The surface of peptide methionine sulfoxide reductase MsrB poses a mixed chemical problem. Charged side chains sit close to aromatic rings, and much of the site is built from loops with exposed backbone. A helical binder has to cover the greasy parts while compensating polar groups for the water it displaces.

The target sequence is: MTNRDQWQQLDEEQYRVARCGGTERPFTGKYWDHKGDGTYVCVCCRAPLFDSRHKYDSGSGWPSFWQPAEGADIAELTDTSHGMARTEVRCGNCQAHLGHVFPDGPPPTGLRYCINSASLDFSPRGG

The starting design, an 84-residue minibinder, is: DKELERKIEILAEYAHELLQKFREGKLTQKEVAIKIWDKSEEVLGHEVAMLRVYEVVIAEIKLVKKGIYSTAQEIFERMKKAVQ

Every structure and effect here is computed rather than measured, by comparing the predicted interfaces of variants. Each step mutates the reference, meaning the best design so far, and is judged against it.

The first step changes binder Gln29 to Arg in helix 2 and Leu51 to Pro in helix 3. Gln29 only grazes target Gly59, while Leu51 brushes target Trp62 and His100. The pair is predicted to be tolerated, with no clear gain, so the starting design remains the reference. Arg29 still grazes Gly59, Pro51 lightly touches target Arg86, and binder Glu47 loses a hydrogen bond to the backbone of target Thr23. Neither original side chain seems to contribute much.

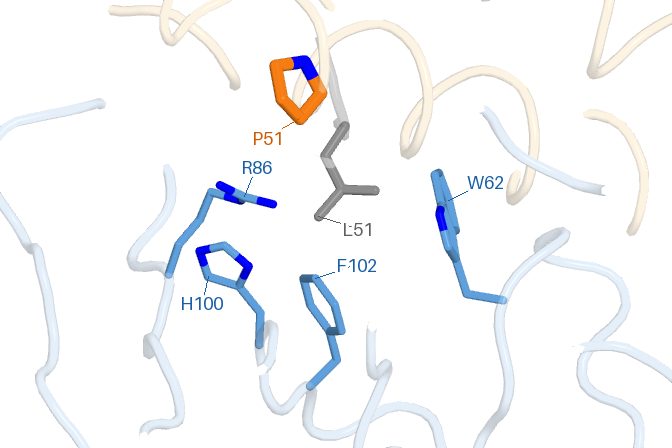
Leu51 to Pro, with the old side chain in gray, the new one in orange, and target Trp62, Arg86, His100 and Phe102 in blue. Each close-up shows one of several predicted models, with close polar atoms joined by dashes; only those that persist from model to model count as bonds in the text.

Next comes Tyr54 to Ser in helix 3. The tyrosine lies against target Pro26, Ser60 and Trp62 and hydrogen-bonds to the Ser60 backbone. This mutation is also predicted to be tolerated, and it is not kept. Serine retains only the Trp62 contact, but the binder shifts, bringing its His46 against target Arg86 and its Val48 against target Met84 and His100. Those new contacts may offset the missing ring.

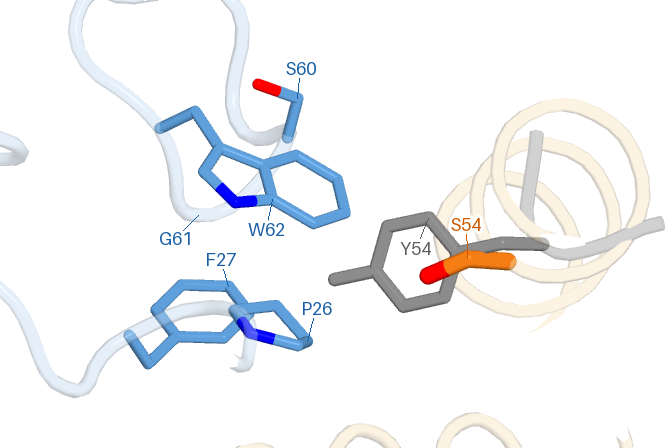
Tyr54 to Ser, with target Pro26, Phe27, Ser60 and Trp62.

In helix 2, Asp38 to Trp replaces a residue that forms a salt bridge with target Arg25. The change is predicted to be damaging. Tryptophan rests against Arg25 and binder Glu41 takes up a salt bridge with it, while binder Glu47 loses its bridge to target Arg16. A large ring is apparently a poor substitute for a well-placed carboxylate.

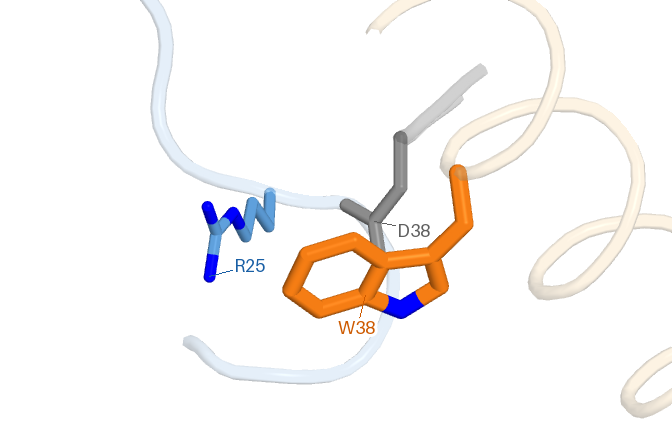
Asp38 to Trp beside target Arg25.

The following step combines Asp38 to Trp with Leu51 to Asn, altering both the partner of target Arg25 and the light contact with target Trp62 and His100. Together they are predicted to be damaging. Trp38 hardly reaches Arg25, and Asn51 only skims target Thr23, Trp62 and Arg86. Losing the aspartate could be enough to explain the result.

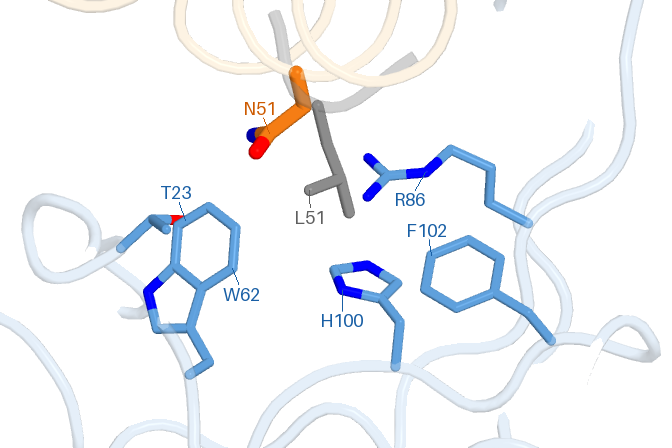
Leu51 to Asn among target Thr23, Trp62, Arg86, His100 and Phe102.

Lys30 to Met and Trp37 to Leu both fall in helix 2. The lysine leans on target Phe27, and the tryptophan spreads across target Thr23, Arg25, Pro26 and Trp62. The predicted effect is damaging. Met30 keeps Phe27 and adds target Trp32, but Leu37 holds only Arg25 and Pro26. Reduced coverage at position 37 is a plausible cause, though this step does not separate the mutations.

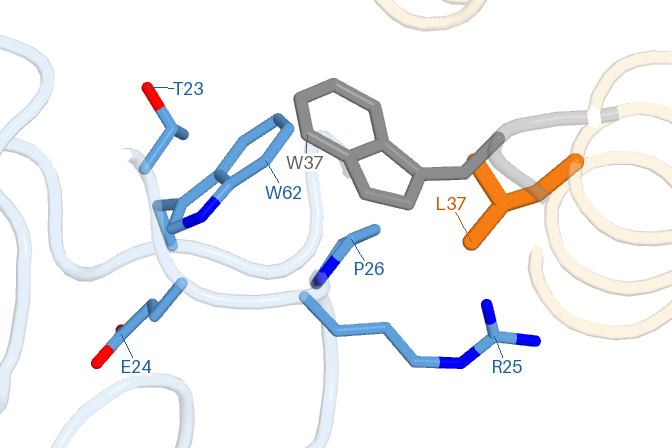
Trp37 to Leu, with target Thr23, Arg25, Pro26 and Trp62.

Another step pairs Asp38 to Tyr with Lys62 to Asn in helix 3. Asp38 is the partner of target Arg25, whereas Lys62 just reaches target Ser58. This combination is predicted to be damaging. Tyr38 makes scant contact with Arg25, Asn62 has no stable partner, and binder Trp37 slips off target Thr23. Binder Glu41 again pairs with Arg25, seemingly without making up for the aspartate.

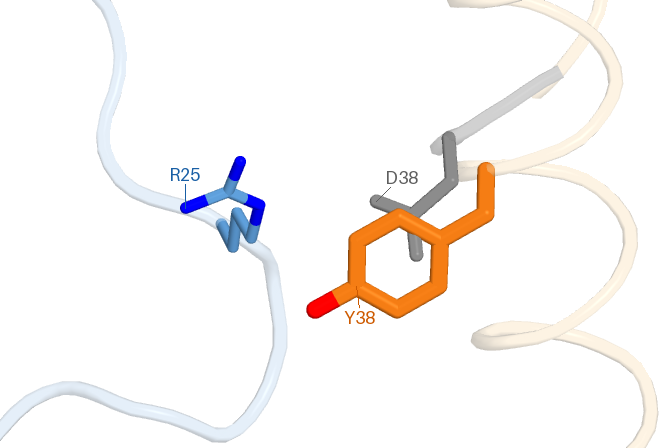
Asp38 to Tyr next to target Arg25.

Glu47 to Arg and Val48 to Leu sit where a binder loop enters helix 3. Glu47 forms a salt bridge with target Arg16, touches Gly22 and hydrogen-bonds to the Thr23 backbone, while Val48 grazes target Arg86. The two mutations are predicted to be damaging. Arg47 finds no lasting contact, and Leu48 stays as peripheral as the valine. The loss of the glutamate's interactions is the likelier explanation.

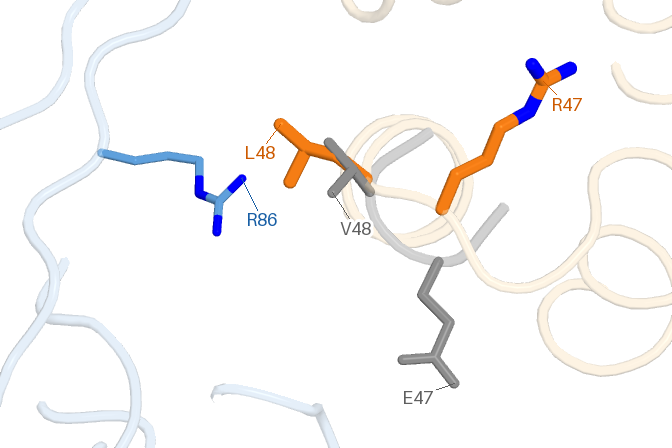
Glu47 to Arg and Val48 to Leu near target Arg86, with the old binder laid onto the new pose.

Within helix 3, the next step makes Leu51 to Glu and Arg52 to Leu. Leu51 has only its faint contacts with target Trp62 and His100, and Arg52 presses against target Arg86, putting like charges together. The pair is predicted to be strongly advantageous, and both mutations enter the reference.

Glu51 now forms a salt bridge with Arg86 and a hydrogen bond to target Thr23. Leu52 nestles against target His82, Met84 and Arg86. Further away, binder Glu55 meets Met84, and the backbone of binder Ala82 hydrogen-bonds to that of target Gly83 and Met84. Replacing repulsion with attraction and adding nonpolar surface probably lets this target loop settle against the binder, although neither mutation can be credited alone.

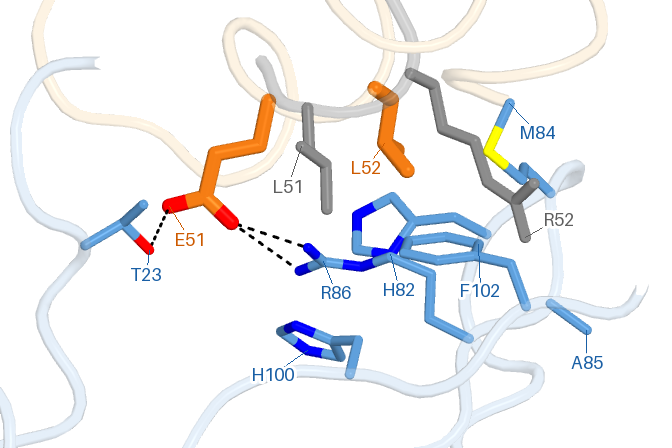
Leu51 to Glu and Arg52 to Leu, with target Thr23, His82, Met84 and Arg86.

On this new reference, Tyr54 to Leu accompanies Gln84 to Ser at the binder's C-terminus. Tyr54 contacts target Pro26 and Trp62 and bonds to the Ser60 backbone, while Gln84 skims target Ser81, His82 and Gly83. The step is predicted to be severely damaging. Leu54 keeps only Trp62, whereas Ser84 makes the same light contacts as the glutamine. That points toward the lost tyrosine as the main cause, without isolating it.

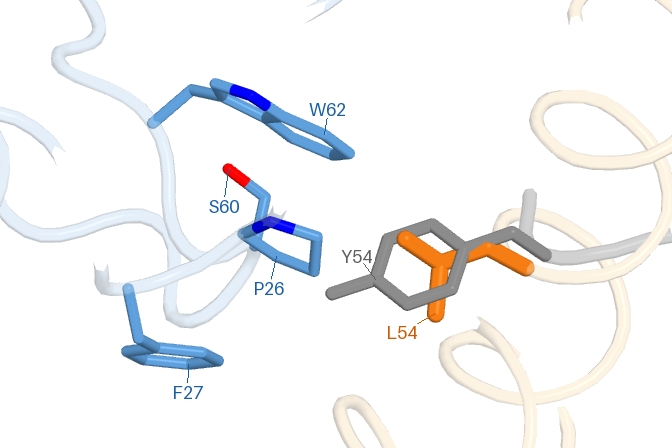
Tyr54 to Leu, with target Pro26, Phe27, Ser60 and Trp62.

Val56 to Tyr in helix 3 comes with Gln84 to Leu. Both old residues are at the fringe, the valine near target Met84 and the glutamine near target Ser81 through Gly83. The outcome is predicted to be damaging. Tyr56 has no consistent target contact, and Leu84 only brushes His82 and Gly83. Binder Glu55 and Ala82 both lose their packing against Met84, so the harm may be indirect.

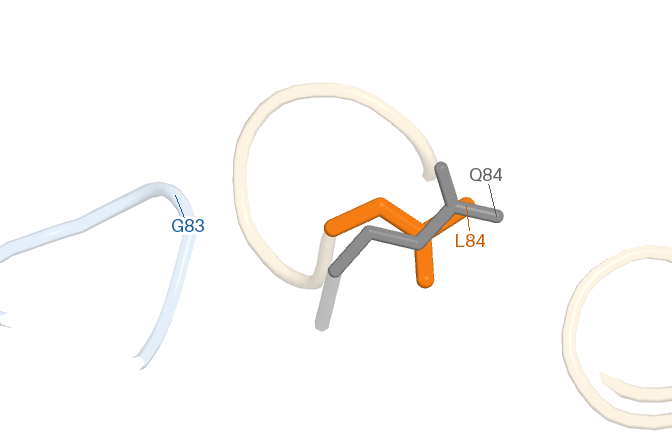
Gln84 to Leu near target Gly83.

Ile10 to Glu in helix 1 and Gln73 to Glu in helix 4 alter residues that do not regularly touch the target. They are predicted to be tolerated, leaving the reference unchanged. Neither glutamate picks up a partner, which suggests that extra negative charge offers little away from the interface.

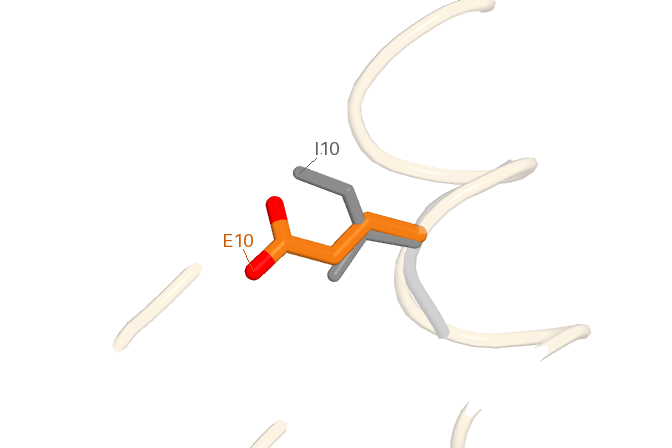
Ile10 to Glu, with no target residue close enough to be drawn.

Tyr54 to Ile changes just the residue that spans target Pro26, Trp62 and the Ser60 backbone. It is predicted to be damaging. Isoleucine keeps Trp62 alone, and binder Ala33 comes off target Phe27, although binder Gln29 and Ile58 gain contact with target Gly59 and Ser60, respectively. A branched aliphatic side chain lacks the tyrosine's reach and hydroxyl. Serine lacks them too, but may have escaped the cost through its shifted pose in the starting design.

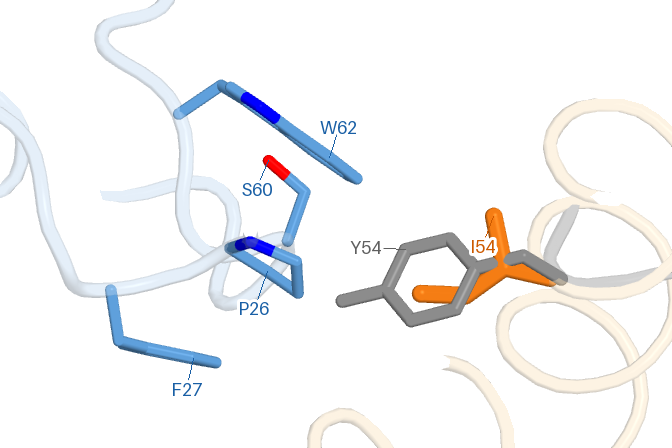
Tyr54 to Ile alongside target Pro26, Phe27, Ser60 and Trp62.

One position along is Glu55 to Met. The glutamate lies against target Met84 and Phe102 and forms a salt bridge with target Arg112, though it is also near the like-charged target Asp104. This mutation is predicted to be highly damaging. Methionine retains only a glancing contact with Arg112. The salt bridge appears to outweigh any repulsion from Asp104, and it may also hold the side chain in place for packing.

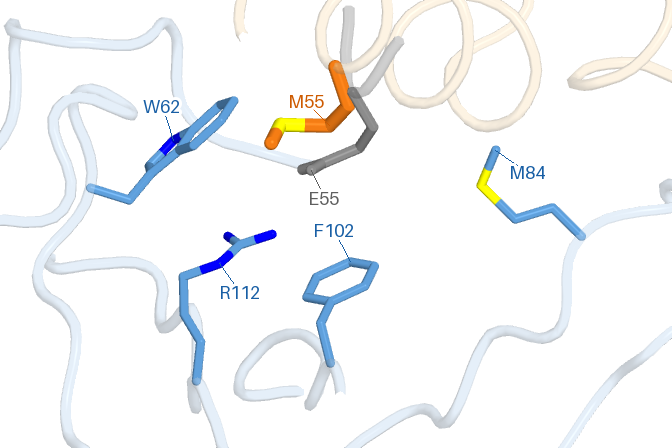
Glu55 to Met, with target Trp62, Met84, Phe102 and Arg112.

Trp37 to Phe puts a smaller aromatic ring where the indole covers target Thr23, Arg25, Pro26 and Trp62. The swap is predicted to be severely damaging. Phenylalanine keeps all of these but Thr23. Elsewhere, binder Val48 gains contact with target Arg86, but binder Glu55 leaves target Met84 and binder Ala82 loses its backbone bond to target Gly83. The full indole may help seat the whole binder, which would also fit the earlier leucine result.

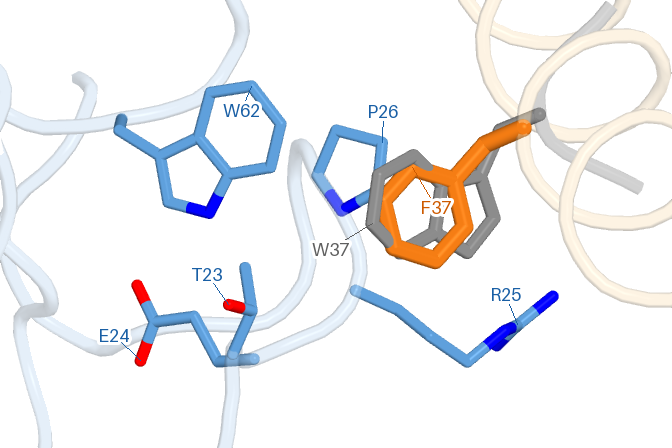
Trp37 to Phe, with target Thr23, Arg25, Pro26 and Trp62.

Glu51 to Arg reverses the charge of the residue that bonds to target Thr23 and Arg86. The reversal is predicted to be strongly damaging. The resulting pose is too uncertain for new contacts to be described. Repulsion from Arg86 is a reasonable inference, but there is no reliable structure to support it.

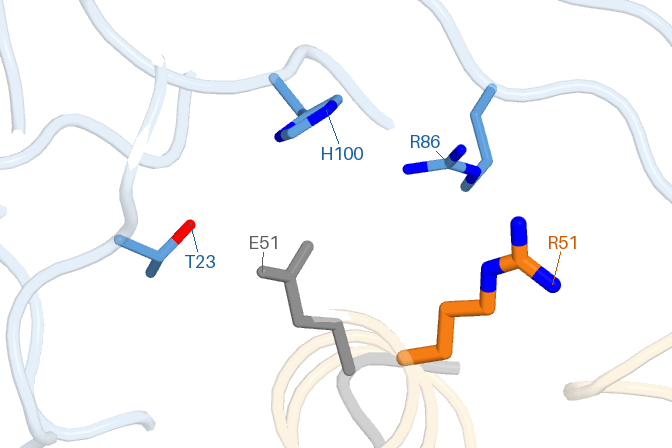
Glu51 to Arg, with target Thr23, Arg86 and His100.

In helix 4, Ala82 to Phe enlarges a residue that rests on target Met84 and makes backbone hydrogen bonds with target Gly83 and Met84. The larger residue is predicted to be damaging. Phe82 touches both target residues, but the hydrogen bonds disappear, as does the packing of binder Glu55 against Met84. A small side chain probably allows the two backbones to approach closely.

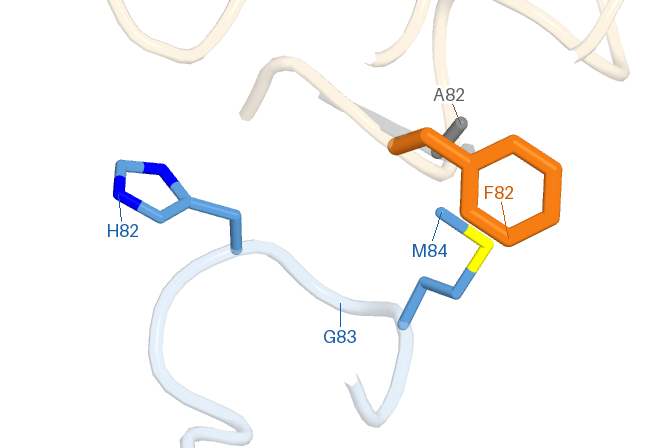
Ala82 to Phe beside target His82, Gly83 and Met84.

Ile58 to Leu, in helix 3, reshapes a side chain that only grazes target Gly59. It is predicted to be advantageous and is carried into the reference. Leu58 sits against target Ser60. Since the two side chains are isomers, the gain likely comes from shape, with branching farther from the backbone giving a better fit to this loop.

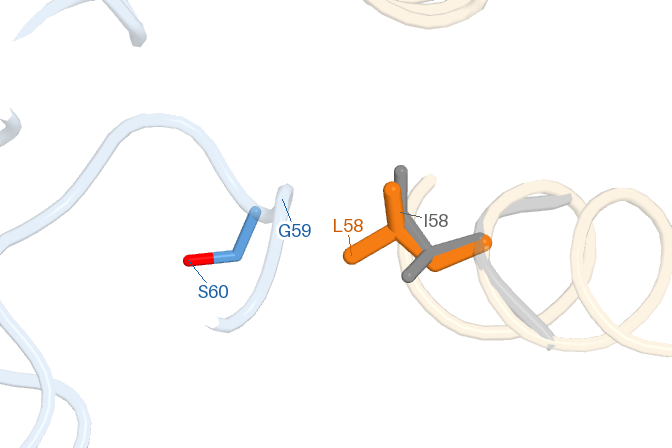
Ile58 to Leu, with target Gly59 and Ser60.

Tyr54 to Trp places a larger ring at the position that contacts target Pro26 and Trp62 and bonds to the Ser60 backbone. This is predicted to be damaging. Tryptophan preserves a hydrogen bond to that backbone and lies against Ser60 and Trp62, but gives up Pro26. Although binder Gln29 gains target Gly59, binder Ile34 loses target Phe27 and binder Gln84 loses a backbone bond to target Gly83. An aromatic hydrogen-bond donor seems insufficient unless its shape also fits.

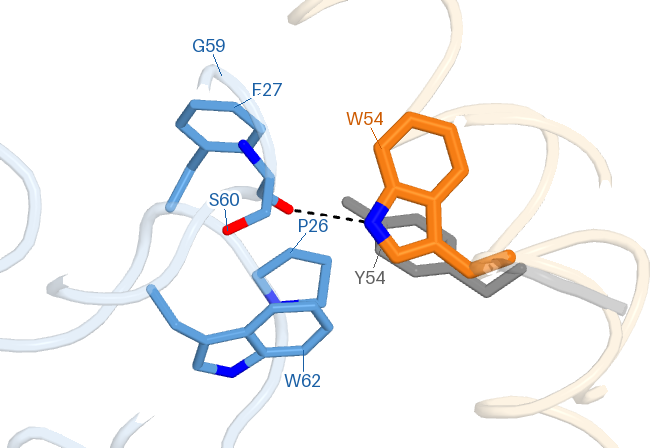
Tyr54 to Trp among target Pro26, Phe27, Gly59, Ser60 and Trp62.

The best design overall carries Leu51 to Glu, Arg52 to Leu and Ile58 to Leu. Its interface is modelled with confidence and is predicted to be far better than that of the starting design.

Its sequence is: DKELERKIEILAEYAHELLQKFREGKLTQKEVAIKIWDKSEEVLGHEVAMELVYEVVLAEIKLVKKGIYSTAQEIFERMKKAVQ

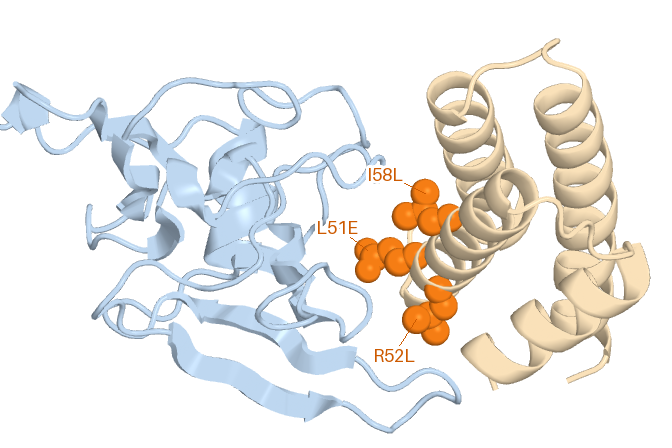
The whole final complex, with the target in pale blue, the binder in pale orange and the side chains that differ from the start as orange spheres.

For this target, the predictions favor acidic side chains placed directly opposite its arginines: binder Asp38 at Arg25, Glu51 at Arg86 and Glu55 at Arg112. They also favor two specific aromatic residues on the binder, Trp37 covering target Thr23, Arg25, Pro26 and Trp62, and Tyr54 joining target Pro26 and Trp62 to the Ser60 backbone. Around these, the preferred binder has leucine at position 52 against target His82 and Met84, leucine at 58 against target Ser60, and a small residue at 82 that leaves room for backbone pairing with target Gly83 and Met84.

The predictions argue against positive charge facing target Arg86, against trading the salt bridges for hydrophobic bulk, and against shrinking binder position 37 or crowding position 82. In the improved designs, neither an aliphatic side chain nor a larger ring stands in for Tyr54.